# Designing a minibinder for a YHS domain-containing protein

A tyrosine in a loop stands out at the chosen site on the target, a YHS domain-containing protein from Alphaproteobacteria. An 85-residue minibinder faces this site with helices 1 and 3. All structures and binding changes described here come from computation rather than experiment.

Target sequence: MLTRRATIGLLAAAPVATFFGTHAARAAEPLTFQTNGIAINGIDPVGYFTDAAPVPGSANFAYDHNGATWHFANENNKMAFMGDPEKYGAKFGGYCAYAASLGYLAPTQPEAWTVYENRLYLNANLRARKLWLQDVPGNIAKGEANWPGILG

Starting binder: GLTPEEEEALEEEMVDRAPEFHKTVQRIIAENQGASDAELKAKLKAAGREFEAQARARFAGSPYAMDQLSFFMRFFNRRVDRELQ

A model of the two together, with the target as the first chain:
Amino acid sequence: MLTRRATIGLLAAAPVATFFGTHAARAAEPLTFQTNGIAINGIDPVGYFTDAAPVPGSANFAYDHNGATWHFANENNKMAFMGDPEKYGAKFGGYCAYAASLGYLAPTQPEAWTVYENRLYLNANLRARKLWLQDVPGNIAKGEANWPGILG
Amino acid sequence: GLTPEEEEALEEEMVDRAPEFHKTVQRIIAENQGASDAELKAKLKAAGREFEAQARARFAGSPYAMDQLSFFMRFFNRRVDRELQ
């Protein structure tokens, strides 16, 4: 029962080390959508499959994968993810699947989720999800054609 | 400020504006195929500044729409800098 407001706040994690240089580097975008190193707003990706809802994760159950730290609500969900991170990891790195279909990156919100054919897709908000749902197979195909090249 | 309904409406509008700006970017690139990278970059940056200014004026009352805009502008500007000299 998470609301958009309850999940939109930045993760309360301690400041993570960020790279810093005297010159701005042109880096590829991170493989995983993350805020201060924490994947997908700290939501437990396995919870979407088991609870059909955004379930907040905890720093007490964490696993590093694809350049970000993923949080889980409990040890069982962490272990499920570790056993099959491709299944439980959000498609398109947890960036917006609708934006990916259009050839760019956007952040996602916990409430804007869809499990389709046993894979997790996230969207920037419920409007983006509504638009994405108009042609799920077509938008997935376009997103897959753009991914991972849109990372740069 | 805004009611929750007004905030949601602004967030939904931001979703629609990003694809429209993307079409503007594609048009600028198509119209400037003979331009140098520096000339094209300047035109894309100017279009980005105009889009951002209009969006900031429209979305100032919604922290969520402003966050979306900031994220979008960061990735747009980074992409332009990466692809063009």

Each round alters the binder and is judged against the incumbent, the best design so far.

1. What does P19Y do in helix 1, where the binder's proline only grazes target Leu102 and Tyr104? Result: A predicted gain, and the substitution is kept. Tyr19 rests against Leu102, while binder His22 gains contact with Leu102 and a hydrogen bond to Tyr104. Removing proline, which interrupts backbone hydrogen bonding, probably helps the helix settle.

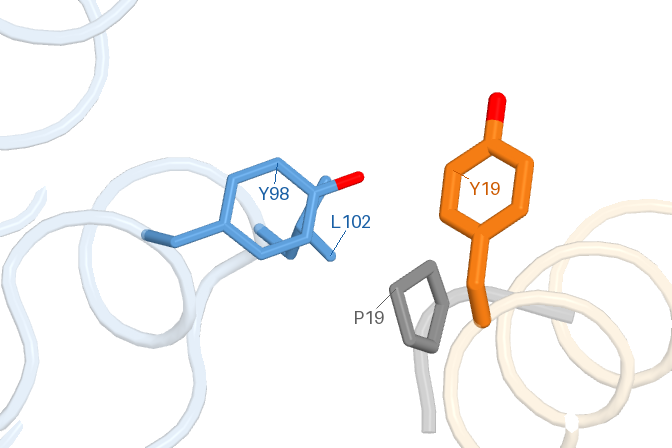
P19Y near target Tyr98 and Leu102, with the old binder overlaid on the new pose, the old side chain gray, the new one orange and target residues blue. Each close-up shows one of several predicted models, with close polar atoms joined by dashes; the text goes by what most predictions agree on, which may be fewer bonds.

2. Binder Leu84 lies in a loop, against target Ile8. How does L84Y fare? Result: Computed binding goes up sharply, giving a new incumbent. Tyr84 only brushes target Arg5 and Thr7, and other contacts with Arg5 and Ile8 disappear. The contacts do not explain the gain.

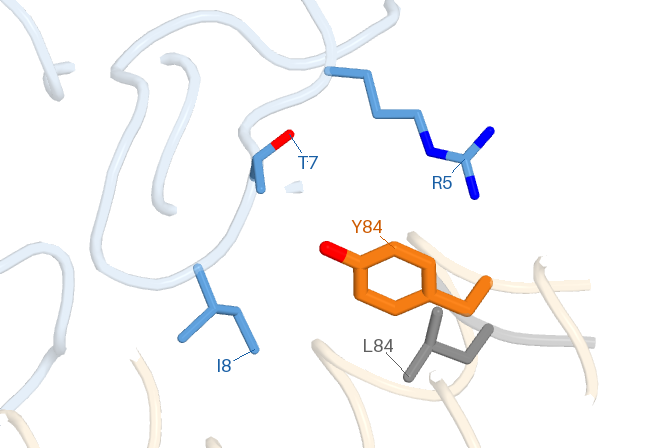
L84Y with target Arg5, Thr7 and Ile8.

3. In helix 3, binder Phe75 meets target Glu29, Tyr104 and Leu105. What follows from F75V? Result: The variant is predicted to bind far more tightly and takes over. Val75 retains the Tyr104 and Leu105 contacts, and binder Tyr64 now touches target Pro107 and hydrogen-bonds to its backbone. The smaller side chain may let the helix sit better along the target loop.

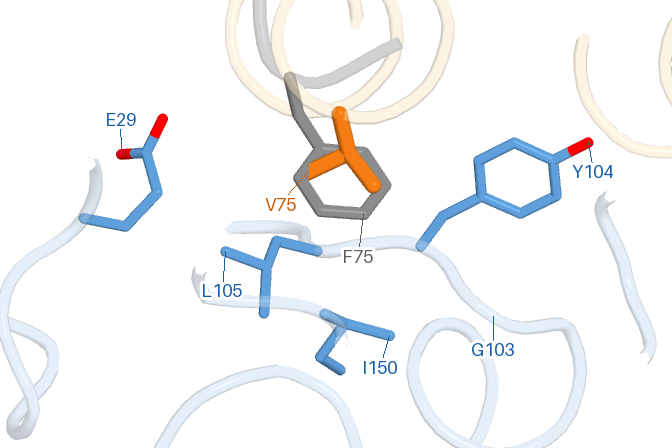
F75V with target Glu29, Gly103, Tyr104, Leu105 and Ile150.

4. Binder Tyr64, in helix 3, touches target Pro107, Gln109 and Ala124, hydrogen-bonding to the backbones of Pro107 and Ala124. What does Y64L do? Result: The modelled interaction gets weaker, so Tyr64 stays. Leu64 touches only Gln109, and the binder repositions. Leucine has neither a ring nor a hydroxyl, so lost packing and hydrogen bonds are the likely cause.

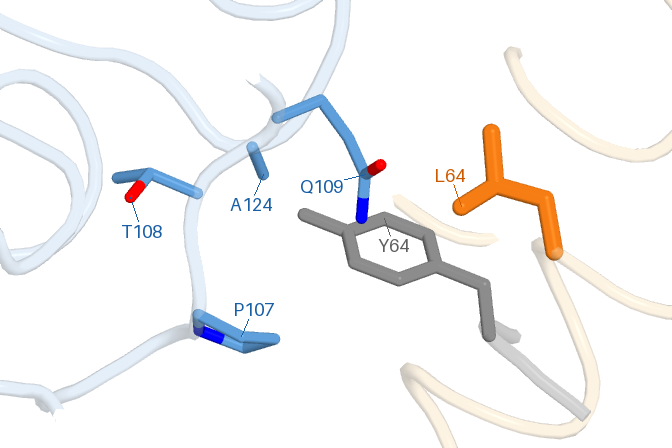
Y64L with target Pro107, Thr108, Gln109 and Ala124.

5. On helix 3, binder Gln68 touches target Pro107, while binder Phe71 meets target Phe33, Tyr95, Leu105, Ala106 and Pro107. What if Q68F and F71L come together? Result: This is a better predicted binder, and both substitutions carry forward. Phe68 covers Ala106, Pro107 and Ala124; Leu71 meets Glu29, Tyr95, Leu105 and Ala106. The pair may spread nonpolar contact better along the loop, though neither can be credited alone.

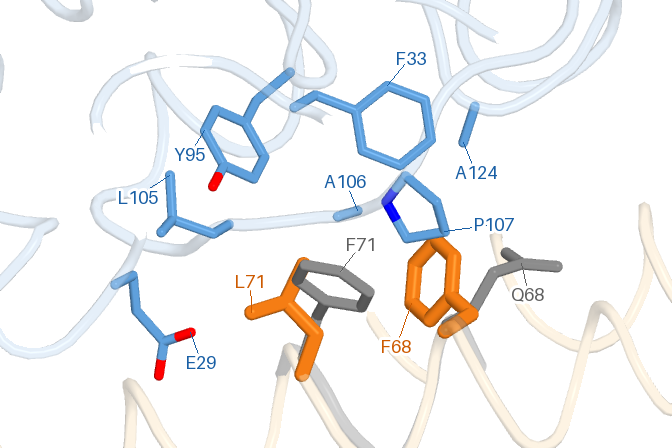
Q68F and F71L with target Glu29, Phe33, Tyr95, Leu105, Ala106, Pro107 and Ala124.

6. How does L71M fare, replacing the helix 3 leucine that touches target Glu29, Tyr95, Leu105 and Ala106? Result: Computed binding is about level, and Leu71 stays. Met71 trades Glu29 for Pro107 and retains the rest, suggesting that either nonpolar chain suits this patch.

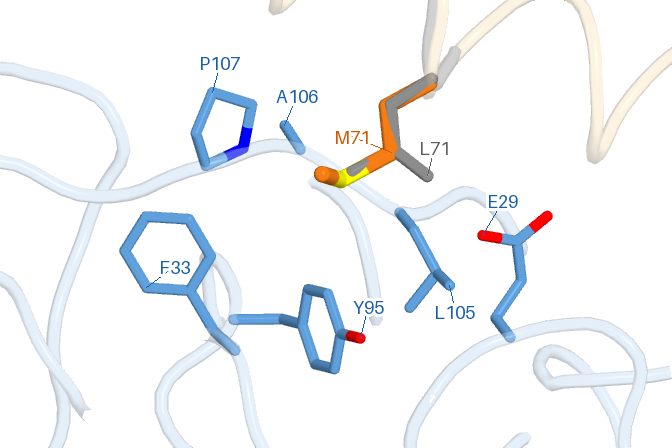
L71M with target Glu29, Phe33, Tyr95, Leu105, Ala106 and Pro107.

7. Binder Val25 in helix 1 skims target Tyr104, while binder Leu71 occupies the patch around target Tyr95 and Leu105. What do V25I and L71I do together? Result: There is no clear predicted change, so neither is kept. Ile25 makes no consistent contact, and Ile71 touches only Leu105. Exact packing here may matter little, although the two effects could offset each other.

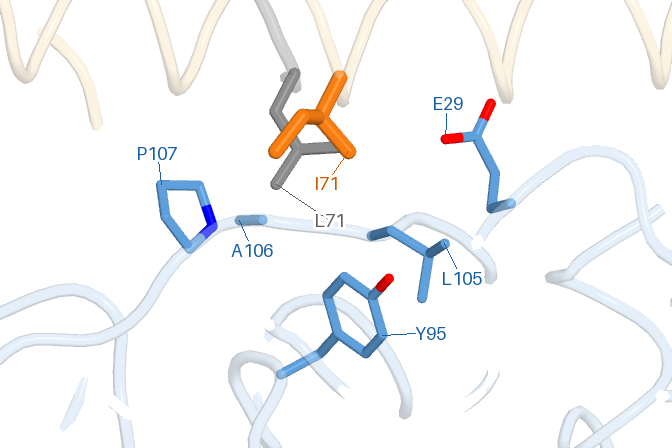
L71I with target Glu29, Tyr95, Leu105, Ala106 and Pro107.

8. Binder Tyr19 in helix 1 now lies against target Tyr98 and Leu102. What comes of Y19V? Result: The modelled interaction holds roughly steady, and Tyr19 remains. Val19 scarcely reaches target Tyr98, Leu102 and Leu131. This suggests that round 1 owes more to removing proline than to adding a ring.

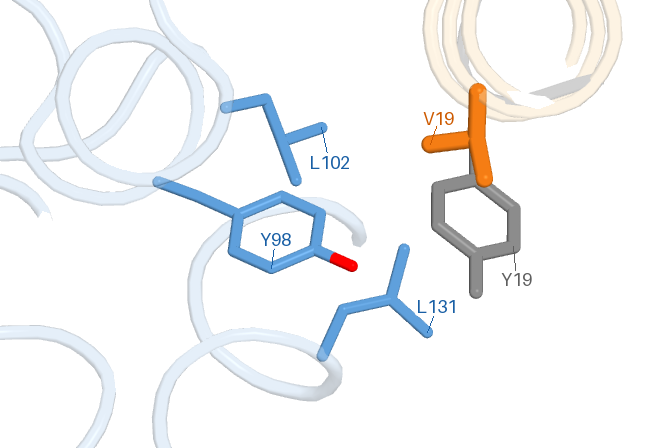
Y19V with target Tyr98, Leu102 and Leu131.

9. What about F68V in helix 3, where the binder's ring covers target Ala106, Pro107 and Ala124? Result: The variant is predicted to bind about as tightly, leaving the incumbent in place. Val68 touches only Pro107, which binder Leu71 now also reaches. A smaller nonpolar group appears sufficient.

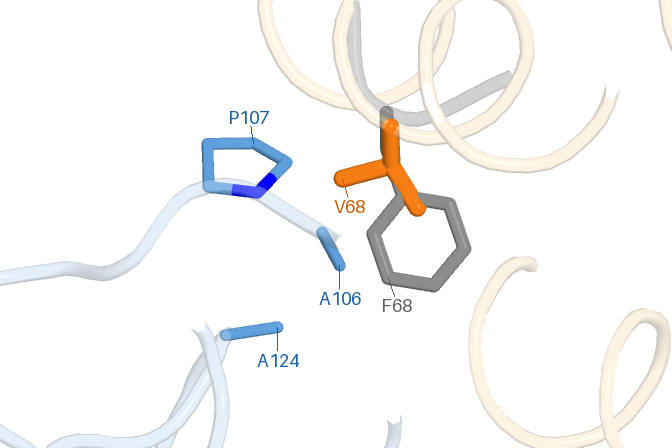
F68V with target Ala106, Pro107 and Ala124.

10. Binder His22 in helix 1 contacts target Leu102 and Tyr104, hydrogen-bonding to the latter. What does H22Y bring? Result: Neither a clear predicted gain nor a loss, so His22 stays. Tyr22 touches both residues without the hydrogen bond, which seems dispensable when another ring supplies the packing.

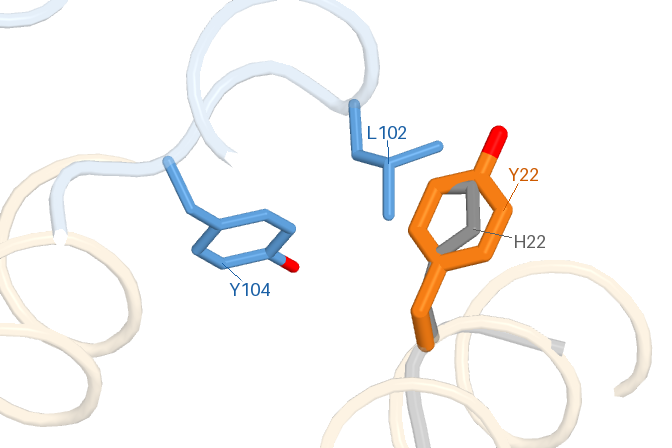
H22Y with target Leu102 and Tyr104.

11. Binder Asp16 in helix 1 forms a salt bridge with target Arg127. What happens with D16N? Result: Computed binding hardly moves, and Asp16 is retained. Asn16 lies against Arg127 and hydrogen-bonds to it, while contacts with target Arg5 appear elsewhere. These may compensate for the missing charge.

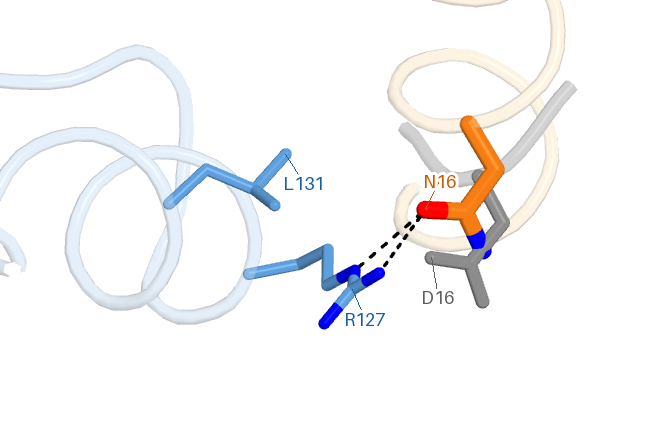
D16N with target Arg127 and Leu131.

12. How does R74S fare in helix 3, where the binder's arginine makes a salt bridge with target Glu29? Result: It yields a comparable predicted binder and is not adopted. Ser74 hydrogen-bonds to Glu29, so a neutral polar partner seems adequate.

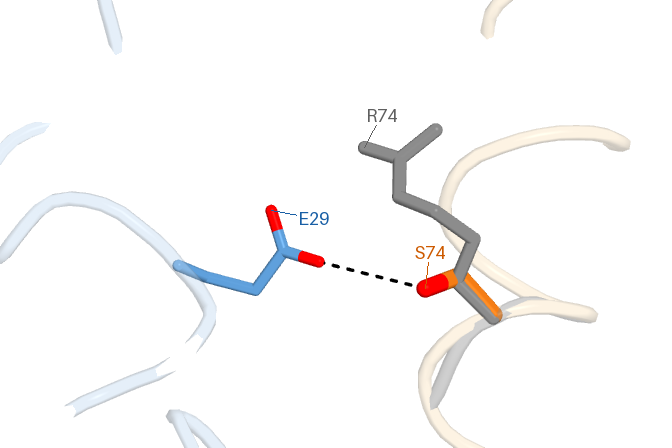
R74S with target Glu29.

13. What does L71I do alone, at the helix 3 position touching target Glu29, Tyr95, Leu105 and Ala106? Result: The modelled interaction is about as strong, and the incumbent stands. Ile71 retains all but the Glu29 contact. As with methionine, nonpolar character seems to count for more than exact shape.

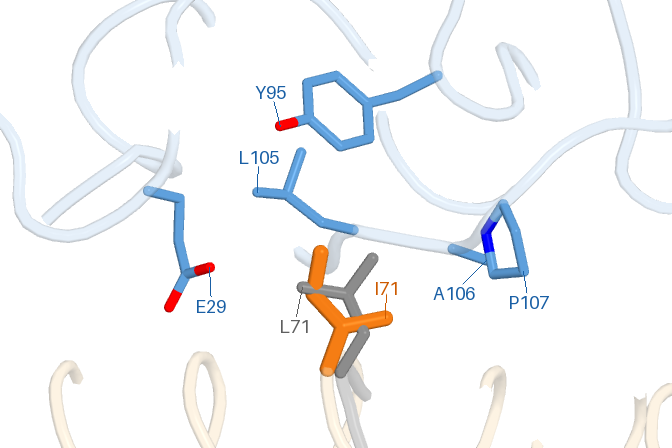
L71I with target Glu29, Tyr95, Leu105, Ala106 and Pro107.

14. Binder Phe72 in helix 3 leans on target Tyr104. What is the effect of F72P? Result: A predicted loss, so Phe72 stays. Pro72 touches Leu105 instead, and binder Tyr64 loses its packing against target Pro107 and Ala124 and its hydrogen bond to Pro107. Proline may distort the helix, but that cannot be separated from losing the ring.

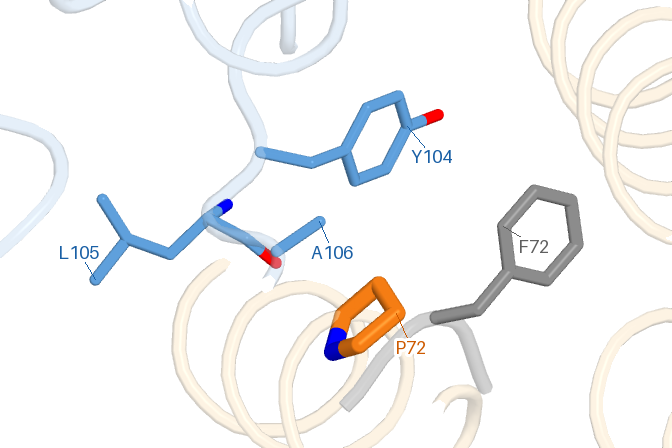
F72P with target Tyr104, Leu105 and Ala106.

15. Binder Glu12 in helix 1 rests against target Arg127. What does E12A change? Result: Computed binding stays much the same, and Glu12 remains. Ala12 still touches Arg127, suggesting that the acidic group adds little.

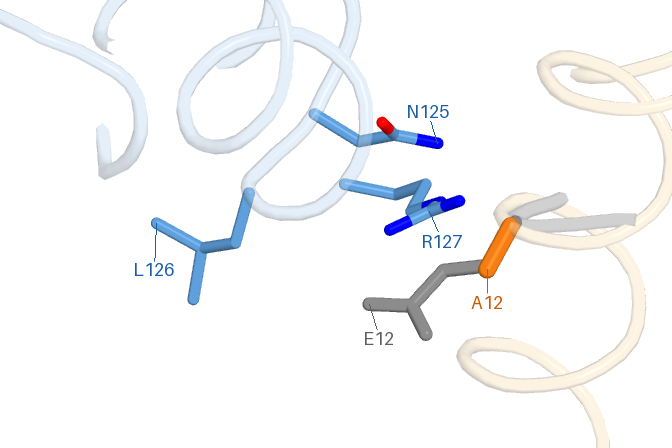
E12A with target Asn125, Leu126 and Arg127.

16. Binder His22 in helix 1 touches target Leu102 and hydrogen-bonds to Tyr104, while binder Val75 in helix 3 meets target Tyr104 and Leu105. How do H22M and V75Y fare together? Result: The variant is predicted to bind far more weakly and is set aside. Met22 retains only packing against Tyr104. Tyr75 touches target Gly103, Tyr104 and Ile150 and hydrogen-bonds to the Gly103 backbone. The binder moves, its Phe76 leaving Tyr104 and its Arg79 losing a hydrogen bond to Gly103. Crowding at position 75 would fit round 3, but H22M may contribute.

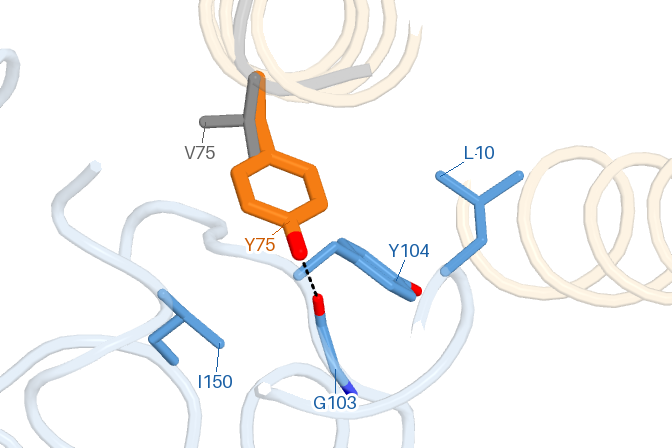
V75Y with target Leu10, Gly103, Tyr104 and Ile150, the old binder overlaid on the new pose.

The best design overall is the incumbent from round 5. It carries P19Y, Q68F, F71L, F75V and L84Y and is a far better predicted binder than the start, with a confidently modelled interface.

Final binder: GLTPEEEEALEEEMVDRAYEFHKTVQRIIAENQGASDAELKAKLKAAGREFEAQARARFAGSPYAMDFLSLFMRVFNRRVDREYQ

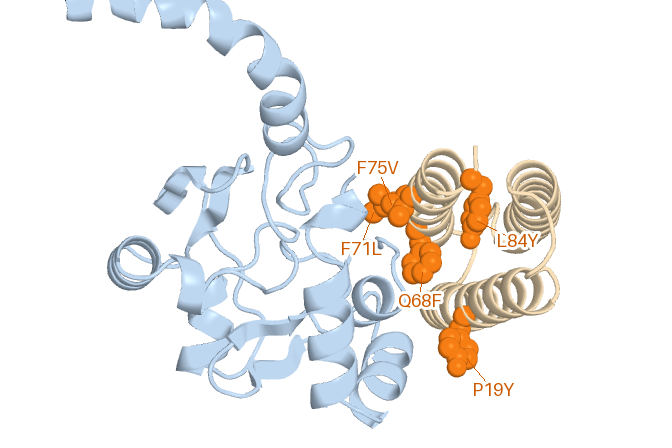
The whole final complex, with the target pale blue, the binder pale orange and side chains that differ from the start as orange spheres.

The predictions favor a binder that covers the target loop from Gly103 to Pro107 with mostly nonpolar side chains. Binder His22, Phe72, Val75 and Phe76 surround target Tyr104, and Tyr64 hydrogen-bonds to the target backbone. The clearest preferences are small valine at binder position 75, tyrosine over leucine at 64 and, for unclear reasons, tyrosine at 84.

Other binder positions allow more freedom in the models: leucine, methionine or isoleucine at 71, phenylalanine or valine at 68, tyrosine or valine at 19, and histidine or tyrosine at 22. Positions 16 and 74, facing target Arg127 and Glu29, each accept a neutral hydrogen-bonding partner in place of a charge. The predictions favor avoiding proline at helical positions 19 and 72, and bulky rings at 75.